# A nanobody against a putative restriction endonuclease domain

An arginine, long and positively charged, stood on a helix at one side of the binding site. Nearby lay a lysine, an aspartate and strands rich in valine and alanine. The site belonged to a putative restriction endonuclease domain-containing protein from Bryobacterales, and the binder was a nanobody, numbered here sequentially along its chain. All structures and changes in binding described below were computed, and none was measured.

Target sequence: MDASDPDQYLRGAPELVIEVKSPSNTRRQLQELAALCLANGALEFWIVDPDASNVSVVRAEGSAVVYASGSCIPLAPFRGGELAVDEIFG

Starting nanobody: QVQLVESGGGLVQAGGSLTLSCVASGRTSSILGMGWFRQAPGKEREFVAAIDWDLGFPNYADSVKGRFTISRDDAKNTVYLQMNSLKPEETAVYYCAAQRSTYDPRSVGLYDYWGQGTQVTVSS

A model of the two together, with the target as the first chain:
């Protein structure tokens, strides 16, 4: 992360936090991290699951929206446009 | 295909509690989330609560927040709706529903599978 951005995430700002799901993180740990990040200013918290080939997008006021293979993630809160899930997993 | 079977409906006095269950069977590995809708006579089907299948993030209609709790049992492919402090206006048929290709809990048109419904009657 950029040292001028104190949050140590992708751009050092709280707008978007991305975690890659692994065997070492539990459901509870991911739920708690999402709540923490969103309470501290993140707009979205993304959970990337390489085994299931999907992305869960968690927002402060709502539940997760899950985007699976063949769908696209809107980037409206950021720079607009969308990101195809299949481009993430390749 | 996926089959959804609700249970737990019935008659309860105002202020009482009920737990609804929904068991999913069939090709359940593709389910991304499940939820509950309700429909009173002469009204449109309305969202109550939903939960994503893997990580369990809940979503609730504003009218039920703090009184209803949605949860799931991974081992049984079952979603539960615990309904506390029930009001007479919550009398309705409650439907379980599931999404498989995308999960957006409040988008009724994205639910691919629906149960037959279970009646909940809240008497005053």
């Amino acid at each position: 992360m950029d040292a001028s951005d104190p949050d140590q995430y992708l751009r050092g700002a709280p707008e978007l936090v991305i975690e890659v799901k692994s065997p070492s993180n539990t459901r509870r740990q991911l739920q708690e991290l999402a709540a923490l990040c969103l309470a501290n200013g993140a707009l979205e918290f993304w959970i990337v699951d390489p085994d299931a080939s999907n992305v869960s997008v968690v927002r402060a006021e709502g539940s997760a929206v899950v985007y699976a293979s063949g769908s696209c993630i809107p980037l409206a809160p950021f720079r607009g446009g969308e990101l195809a899930v299949d481009e993430i997993f390749g | 295909q996926v089959q959804l079977v609700e249970s737990g409906g019935g008659l309860v006095q105002a202020g009482g509690s009920l737990t609804l269950s929904c068991v999913a069977s069939g090709r359940t590995s593709s389910i991304l989330g499940m939820g509950w809708f309700r429909q009173a006579p002469g009204k449109e089907r309305e969202f109550v609560a939903a939960i994503d299948w893997d990580l369990g993030f809940p979503n609730y209609a504003d009218s039920v927040k703090g009184r209803f709790t949605i949860s799931r049992d991974d081992a049984k492919n079952t979603v539960y709706l615990q309904m506390n402090s029930l009001k007479p206006e919550e009398t309705a048929v409650y439907y379980c529903a599931a999404q498989r290709s995308t999960y957006d809990p409040r988008s009724v048109g994205l639910y691919d599978y629906w149960g037959q419904g279970t009646q909940v009657t809240v008497s005053s």

At the start, the binder's CDR2 loop lay against the helix bearing the target's Arg27 and against the neighboring strands. Framework Asp74 formed a salt bridge with that arginine, while framework Arg72 placed a like charge near it. CDR1 and CDR3 met the target's strand around Val66. Each variant was made from the incumbent, the best design up to that point, and compared with it.

## The three loops against strand and helix

Pro105Val replaced a CDR3 proline that only grazed the target's Ala64 and Val65. The variant ranked far lower, and it could not be placed on the target with confidence. So light a contact hardly explained the loss. Proline's ring restricts the backbone, and it may have held CDR3 in a shape that suited the strand.

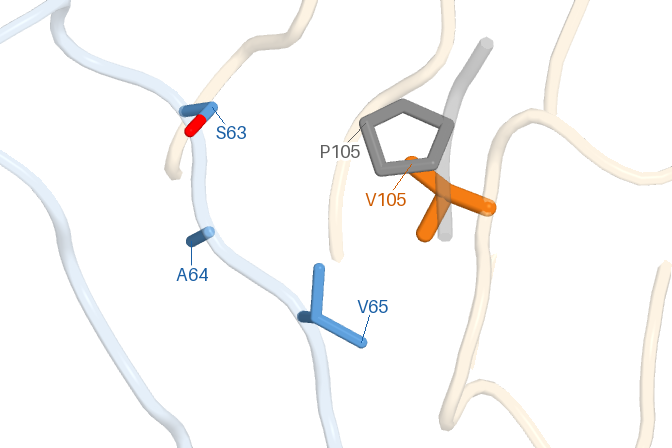
Pro105Val beside the target's Ser63, Ala64 and Val65, with the old side chain in gray, the new one in orange and target residues in blue. In every panel, a dashed line is a polar contact in that particular model; the text goes by what most predictions agree on, which may be fewer bonds.

In CDR2, Phe57Glu exchanged a ring that rested against the target's Gln31 and Ala34 on the helix and Ile47, Val58 and Ala64 on the strands. This was predicted to be severely damaging, and no reliable pose emerged. A carboxylate is costly to remove from water, and this largely nonpolar pocket probably offered little compensation.

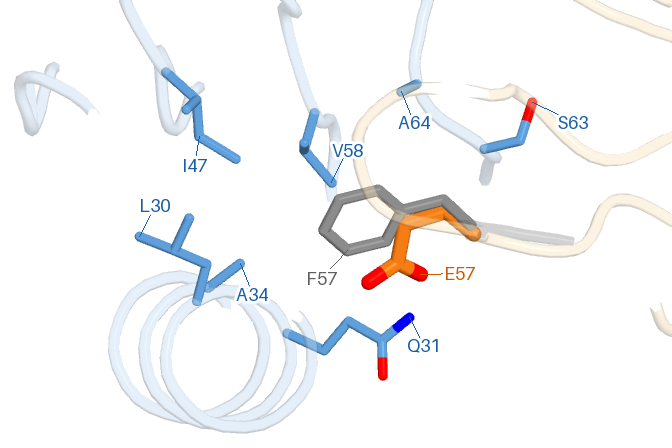
Phe57Glu, laid onto the earlier design's pose, among the target's Gln31, Ala34, Ile47, Val58 and Ala64.

Tyr103Asp altered a CDR3 residue that lay against the target's Ala64 and Val66 and shared a backbone-to-backbone hydrogen bond with Val66. The variant was expected to be a much weaker binder. Its placement was uncertain, but a short, charged side chain seemed a poor substitute for a ring covering a nonpolar strand.

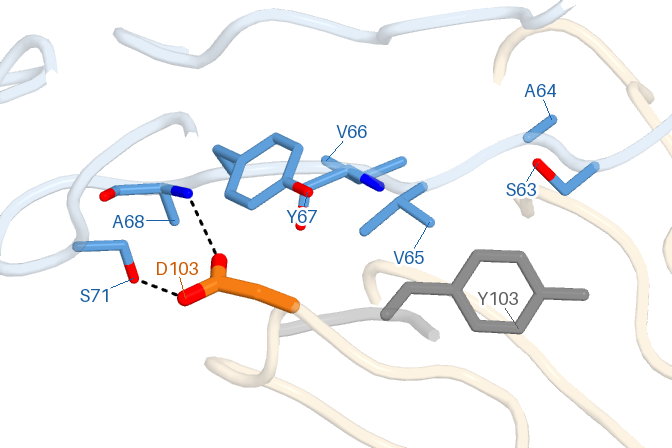
Tyr103Asp near the target's Ala64, Val65, Val66 and Tyr67.

The binder's Leu32, in CDR1, leaned on the same target Val66 and was changed by Leu32Asn. The mutation was computed to be strongly unfavorable, again without a trustworthy pose. Asparagine is close to leucine in size, so its polarity was the likelier problem. The starting design remained the incumbent.

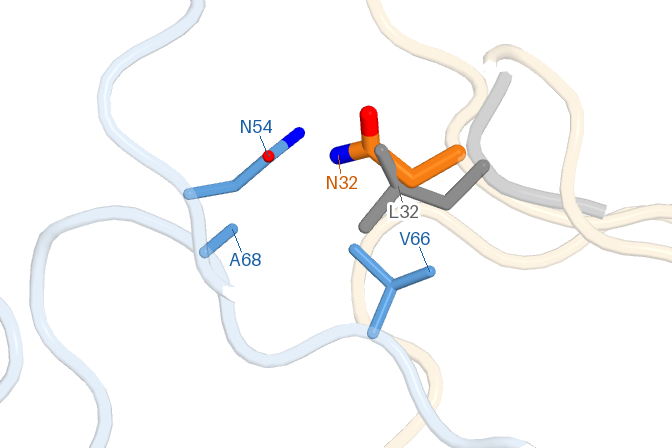
Leu32Asn with the target's Asn54, Val66 and Ala68.

## The surface around Val66

Asp52Thr changed a CDR2 aspartate that made only slight contact with the target's Val66. The variant ranked higher and became the incumbent. Thr52 settled against Val66, and the binder's Tyr103 gained contact with the target's Val65, although binder Leu55 lost its packing against Arg27. Trading a charge for a small side chain with a methyl group plausibly suited the nonpolar valine.

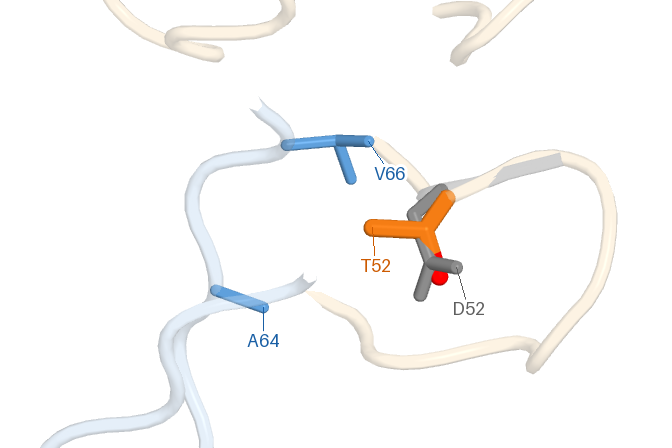
Asp52Thr next to the target's Ala64 and Val66.

Tyr103Phe removed the hydroxyl from the CDR3 ring, which by then spanned the target's Ala64, Val65 and Val66. This variant was predicted to bind far better, and the mutation was carried forward.

Phe103 kept the backbone hydrogen bond and the packing with Val66 but gave up the rest. Meanwhile, the binder's Thr52 and Asn59 moved against the target's Ala64, and its Thr102 formed a hydrogen bond to the backbone of Val66. Losing the hydroxyl may have let both loops sit more snugly on the strand. A residue can touch less of the target while the modelled interface as a whole improves.

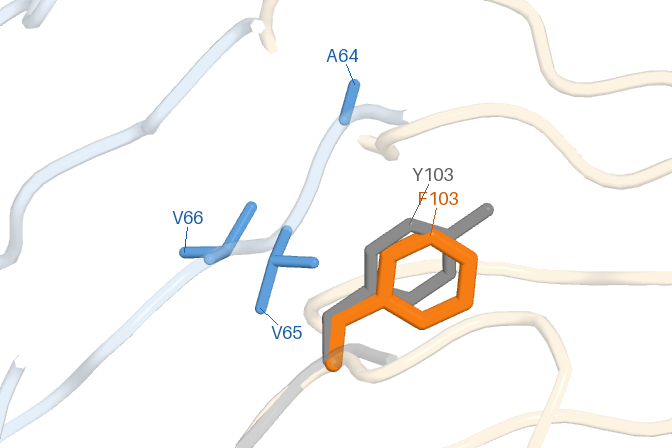
Tyr103Phe along the target's Ala64, Val65 and Val66.

## Flanking positions in CDR3 and CDR1

Val108Ile enlarged a CDR3 residue that had no lasting contact with the target. The ranking was essentially unchanged, and the mutation was not kept. Isoleucine also stayed clear of the target, so its extra carbon presumably had nothing to act on.

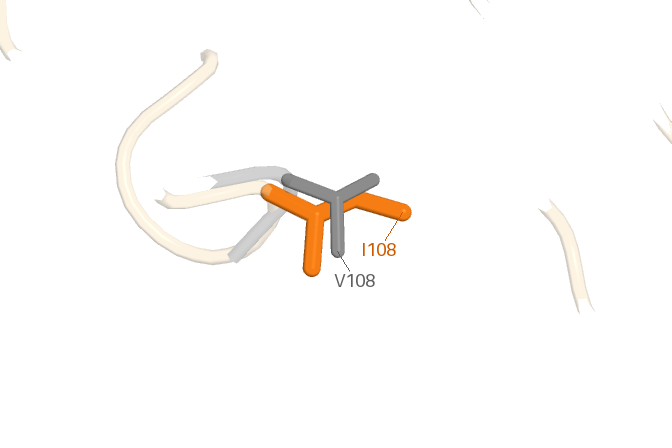
Val108Ile, with no target residue near enough to be drawn.

Leu32Val shortened the CDR1 side chain resting on the target's Val66. It was predicted to be tolerated, with no advantage over the incumbent, which stayed. Val32 made no persistent target contact, while the binder's Lys65 gained a hydrogen bond to the backbone of the target's Glu61. Set beside the asparagine variant, this suggested that nonpolar character mattered more here than the contact itself.

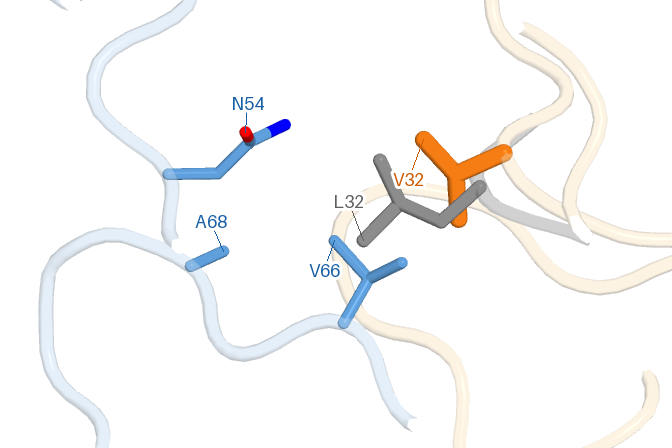
Leu32Val with the target's Asn54, Val66 and Ala68.

Asp104Leu put a nonpolar side chain in place of a CDR3 aspartate that by then just brushed the target's Val65. The variant ranked about level with the incumbent and was set aside. Leu104 did lie against the target's Val65 and Tyr67, but the added contact brought no computed benefit, perhaps because this position remained partly exposed to water.

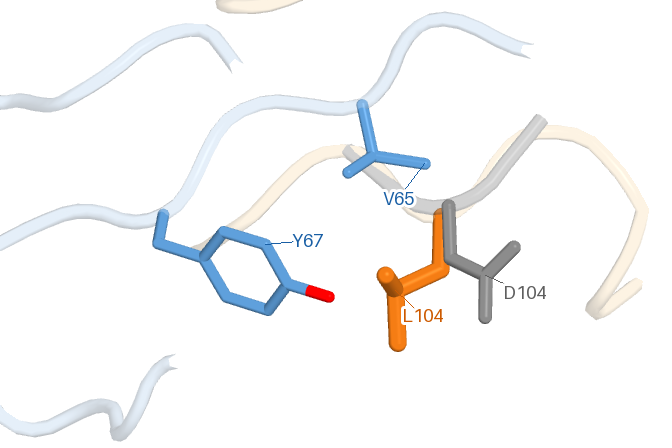
Asp104Leu beside the target's Val65 and Tyr67.

## CDR2 between the helix and the strands

Pro58Leu replaced a CDR2 proline in glancing contact with the target's Gly62. A weaker binder was predicted. Leucine touched Gly62 just as lightly, but the binder's Thr52 and Asn59 lost their packing against the target's Ala64, and its Leu55 came away from Leu30. The proline probably shaped the loop so that its neighbors could reach the target.

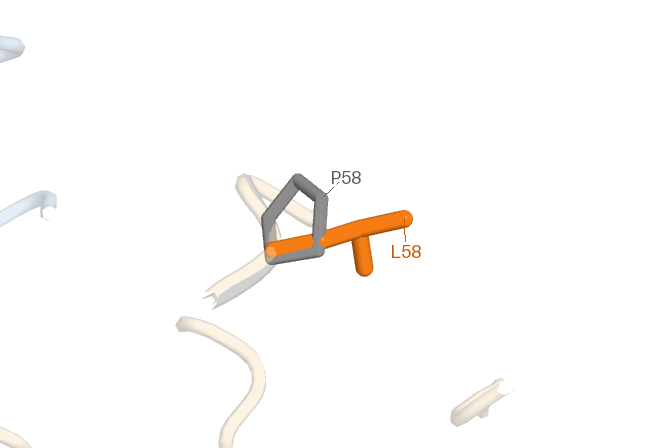
Pro58Leu, with no target residue close enough to appear.

Phe57Ile kept the binder's position 57 nonpolar but removed the ring that bridged the target's helix and strands. The variant ranked much lower. Of the pocket residues, Ile57 held only Ala64. The binder's Thr52 and Asn59 lost their packing on that alanine and Pro105 left the target's Val65, although Leu55 regained Arg27. Hydrophobicity alone was apparently insufficient, since the branched side chain lacked the ring's reach.

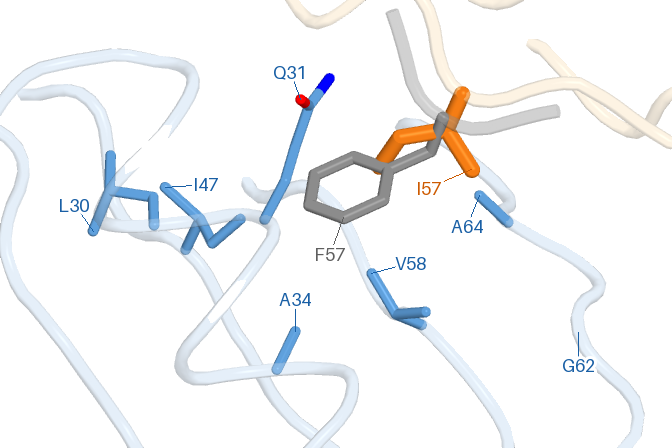
Phe57Ile among the target's Gln31, Ala34, Ile47, Val58 and Ala64.

Asp54Tyr altered a CDR2 residue that formed a salt bridge with the target's Lys21 and a backbone hydrogen bond to Arg27, while sitting near the like charge of the target's Asp49. The change was computed to be highly unfavorable. Tyr54 merely skimmed Arg27, both polar links vanished, and binder Leu55 lost the target's Leu30. Those links, or the aspartate's compact size, seemed worth more than any relief from repulsion. The incumbent was unchanged by this group of CDR2 variants.

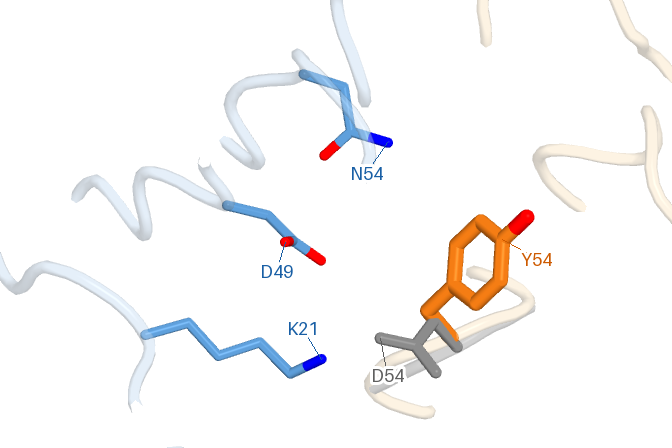
Asp54Tyr near the target's Lys21, Asp49 and Asn54.

## Hydrogen bonds to the strand backbone

Phe103Val substituted a small branched side chain for the CDR3 ring, at the position that both packed against and hydrogen-bonded to the target's Val66. The variant was predicted to bind worse and was dropped. Val103 made only faint contact with the target's Val65 and Ser71, and the backbone bond was gone. Valine can form that bond too, so the ring had probably helped hold the backbone in position.

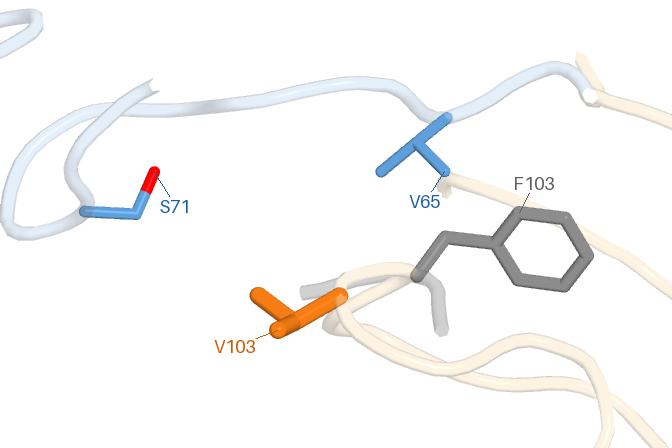
Phe103Val with the target's Val65 and Ser71, the old binder laid onto the new pose.

Thr102Ala removed the hydroxyl from a CDR3 residue that hydrogen-bonded to the backbone of the target's Val66. This was computed to be neutral, and the incumbent stood. Ala102 lost the bond and scarcely reached Val66. The bond was apparently worth little, as can happen when water is an equally good partner.

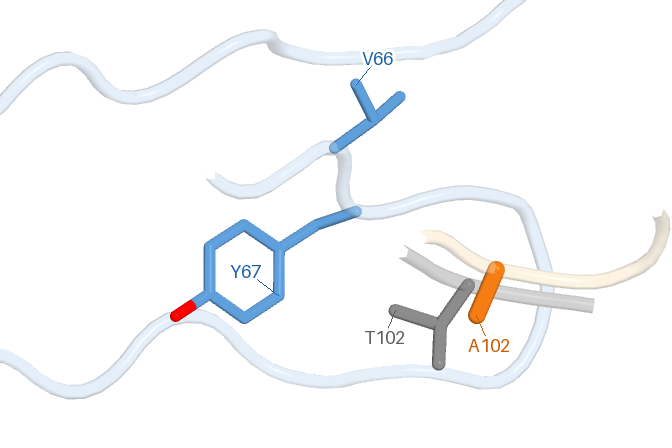
Thr102Ala beside the target's Val66 and Tyr67.

Asn59Ser shortened a CDR2 residue that lay against the target's Ser63 and Ala64 and hydrogen-bonded to the Ala64 backbone. The variant ranked about the same and was not adopted. Serine kept the bond but lost the packing. Elsewhere, binder Pro105 met the target's Ala64 and binder Lys65 bonded to the backbone of Glu61, gains that may have offset the loss.

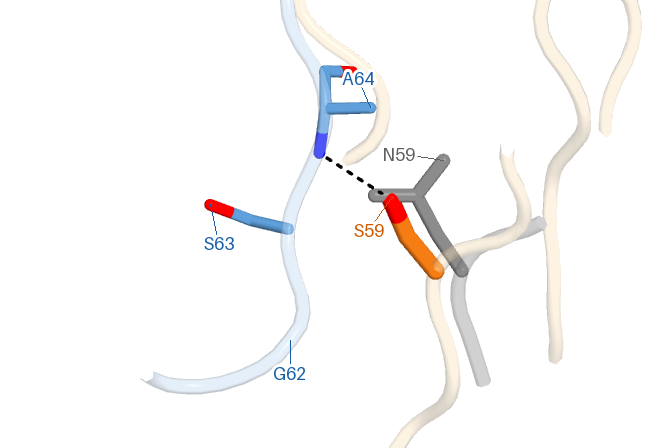
Asn59Ser with the target's Gly62, Ser63 and Ala64.

Thr102Gly removed the whole side chain from the CDR3 threonine bonded to the target's Val66 backbone. It was predicted to be advantageous, and this variant became the incumbent. Gly102 only brushed the target's Val66 and Ala68, so contacts did not explain the gain. Because alanine had made no difference, glycine's wider range of backbone angles, or its lack of bulk, may have eased the fit beside the binder's Phe103.

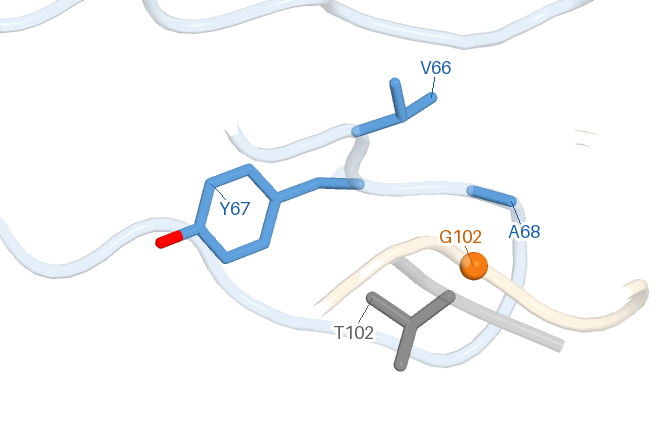
Thr102Gly near the target's Val66, Tyr67 and Ala68.

## The pocket and the outer loop positions

Leu32Met changed the CDR1 leucine, which in this incumbent lightly touched the target's Asn54, Val66 and Ala68. The mutation was predicted to be tolerated without improving binding, and leucine stayed. Met32 rested against the target's Asn54. As with valine, the result fitted a position that accepted nonpolar side chains of different shapes.

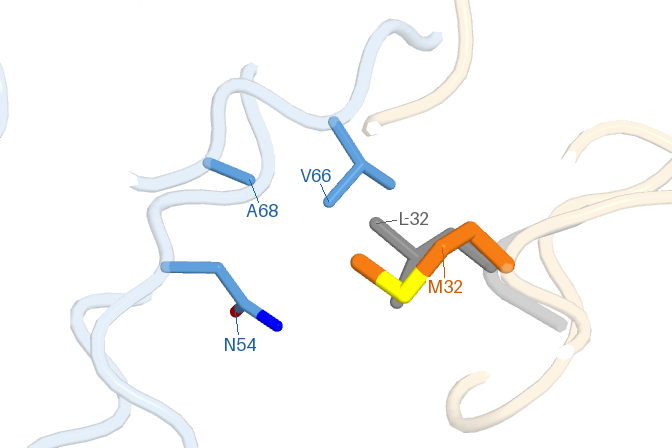
Leu32Met with the target's Asn54, Val66 and Ala68.

Phe57Trp enlarged the CDR2 ring held by the target's Gln31, Ala34, Ile47, Val58 and Ala64. The variant was expected to be a weaker binder and was not retained.

Trp57 reached the target's Ala35 and hydrogen-bonded to the backbone of Gly62, and the binder's Leu55 and Gly56 made new contacts with Gln31. However, the ring lost Ile47, while binder Asn59 and Pro105 lost their packing against Ala64 and Val65, respectively. The larger ring probably sat less deeply and disturbed the fit along the strand. Taken with glutamate and isoleucine, it pointed to a pocket suited to phenylalanine's size and shape.

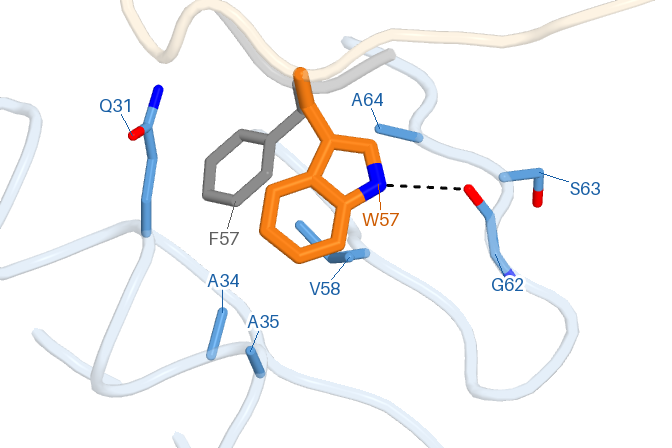
Phe57Trp among the target's Gln31, Ala34, Ala35, Val58, Gly62 and Ala64.

Ser107Ala took the hydroxyl from a CDR3 residue that made no stable contact with the target. Predicted binding hardly moved, and the incumbent remained. Alanine likewise stayed out of reach, consistent with a position outside the interface.

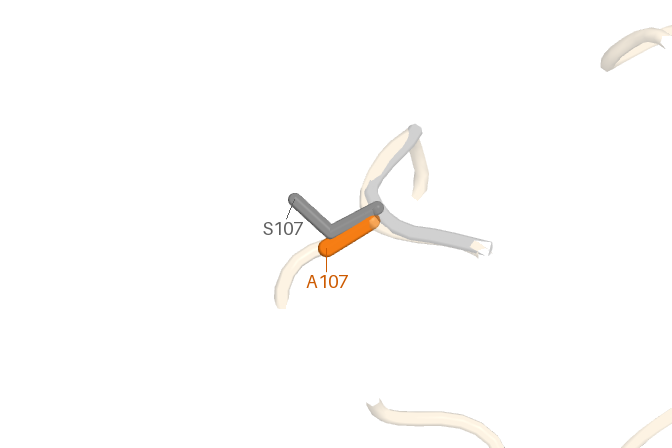
Ser107Ala, with no target residue within drawing range.

## The interface as a whole

The best design carried Asp52Thr+Thr102Gly+Tyr103Phe. It ranked far higher than the starting nanobody, and its interface was predicted with confidence.

Final nanobody: QVQLVESGGGLVQAGGSLTLSCVASGRTSSILGMGWFRQAPGKEREFVAAITWDLGFPNYADSVKGRFTISRDDAKNTVYLQMNSLKPEETAVYYCAAQRSGFDPRSVGLYDYWGQGTQVTVSS

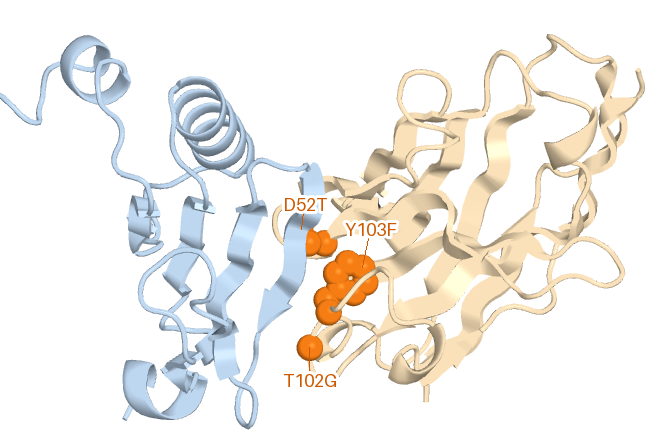
The final complex, with the target in pale blue, the binder in pale orange and side chains that differ from the start as orange spheres.

The predictions favored a binder anchored by two phenylalanines. Phe57 filled the pocket between the target's helix and strands, and Phe103 lay on the target's Val66 while hydrogen-bonding to its backbone. Around them, the models favored small, uncharged Thr52 against Ala64 and Val66, glycine at binder position 102, a nonpolar residue at 32, and either asparagine or serine at 59 to bond with the Ala64 backbone.

On the charged side, the predictions favored keeping the binder's Asp54 paired with the target's Lys21. Binder Leu55, against Leu30 and Ile47, and Asp74, paired with Arg27, also belonged to the final interface, though neither was varied.

The predictions argued against charge at binder positions 52, 57 and 103, asparagine at 32, tyrosine at 54, a smaller or larger side chain at 57, and loss of the ring at 103. They also favored leaving the binder's Pro58 and Pro105 in place, probably to preserve loop shape. Extra contacts alone, as with leucine at 104 or tryptophan at 57, brought no predicted gain.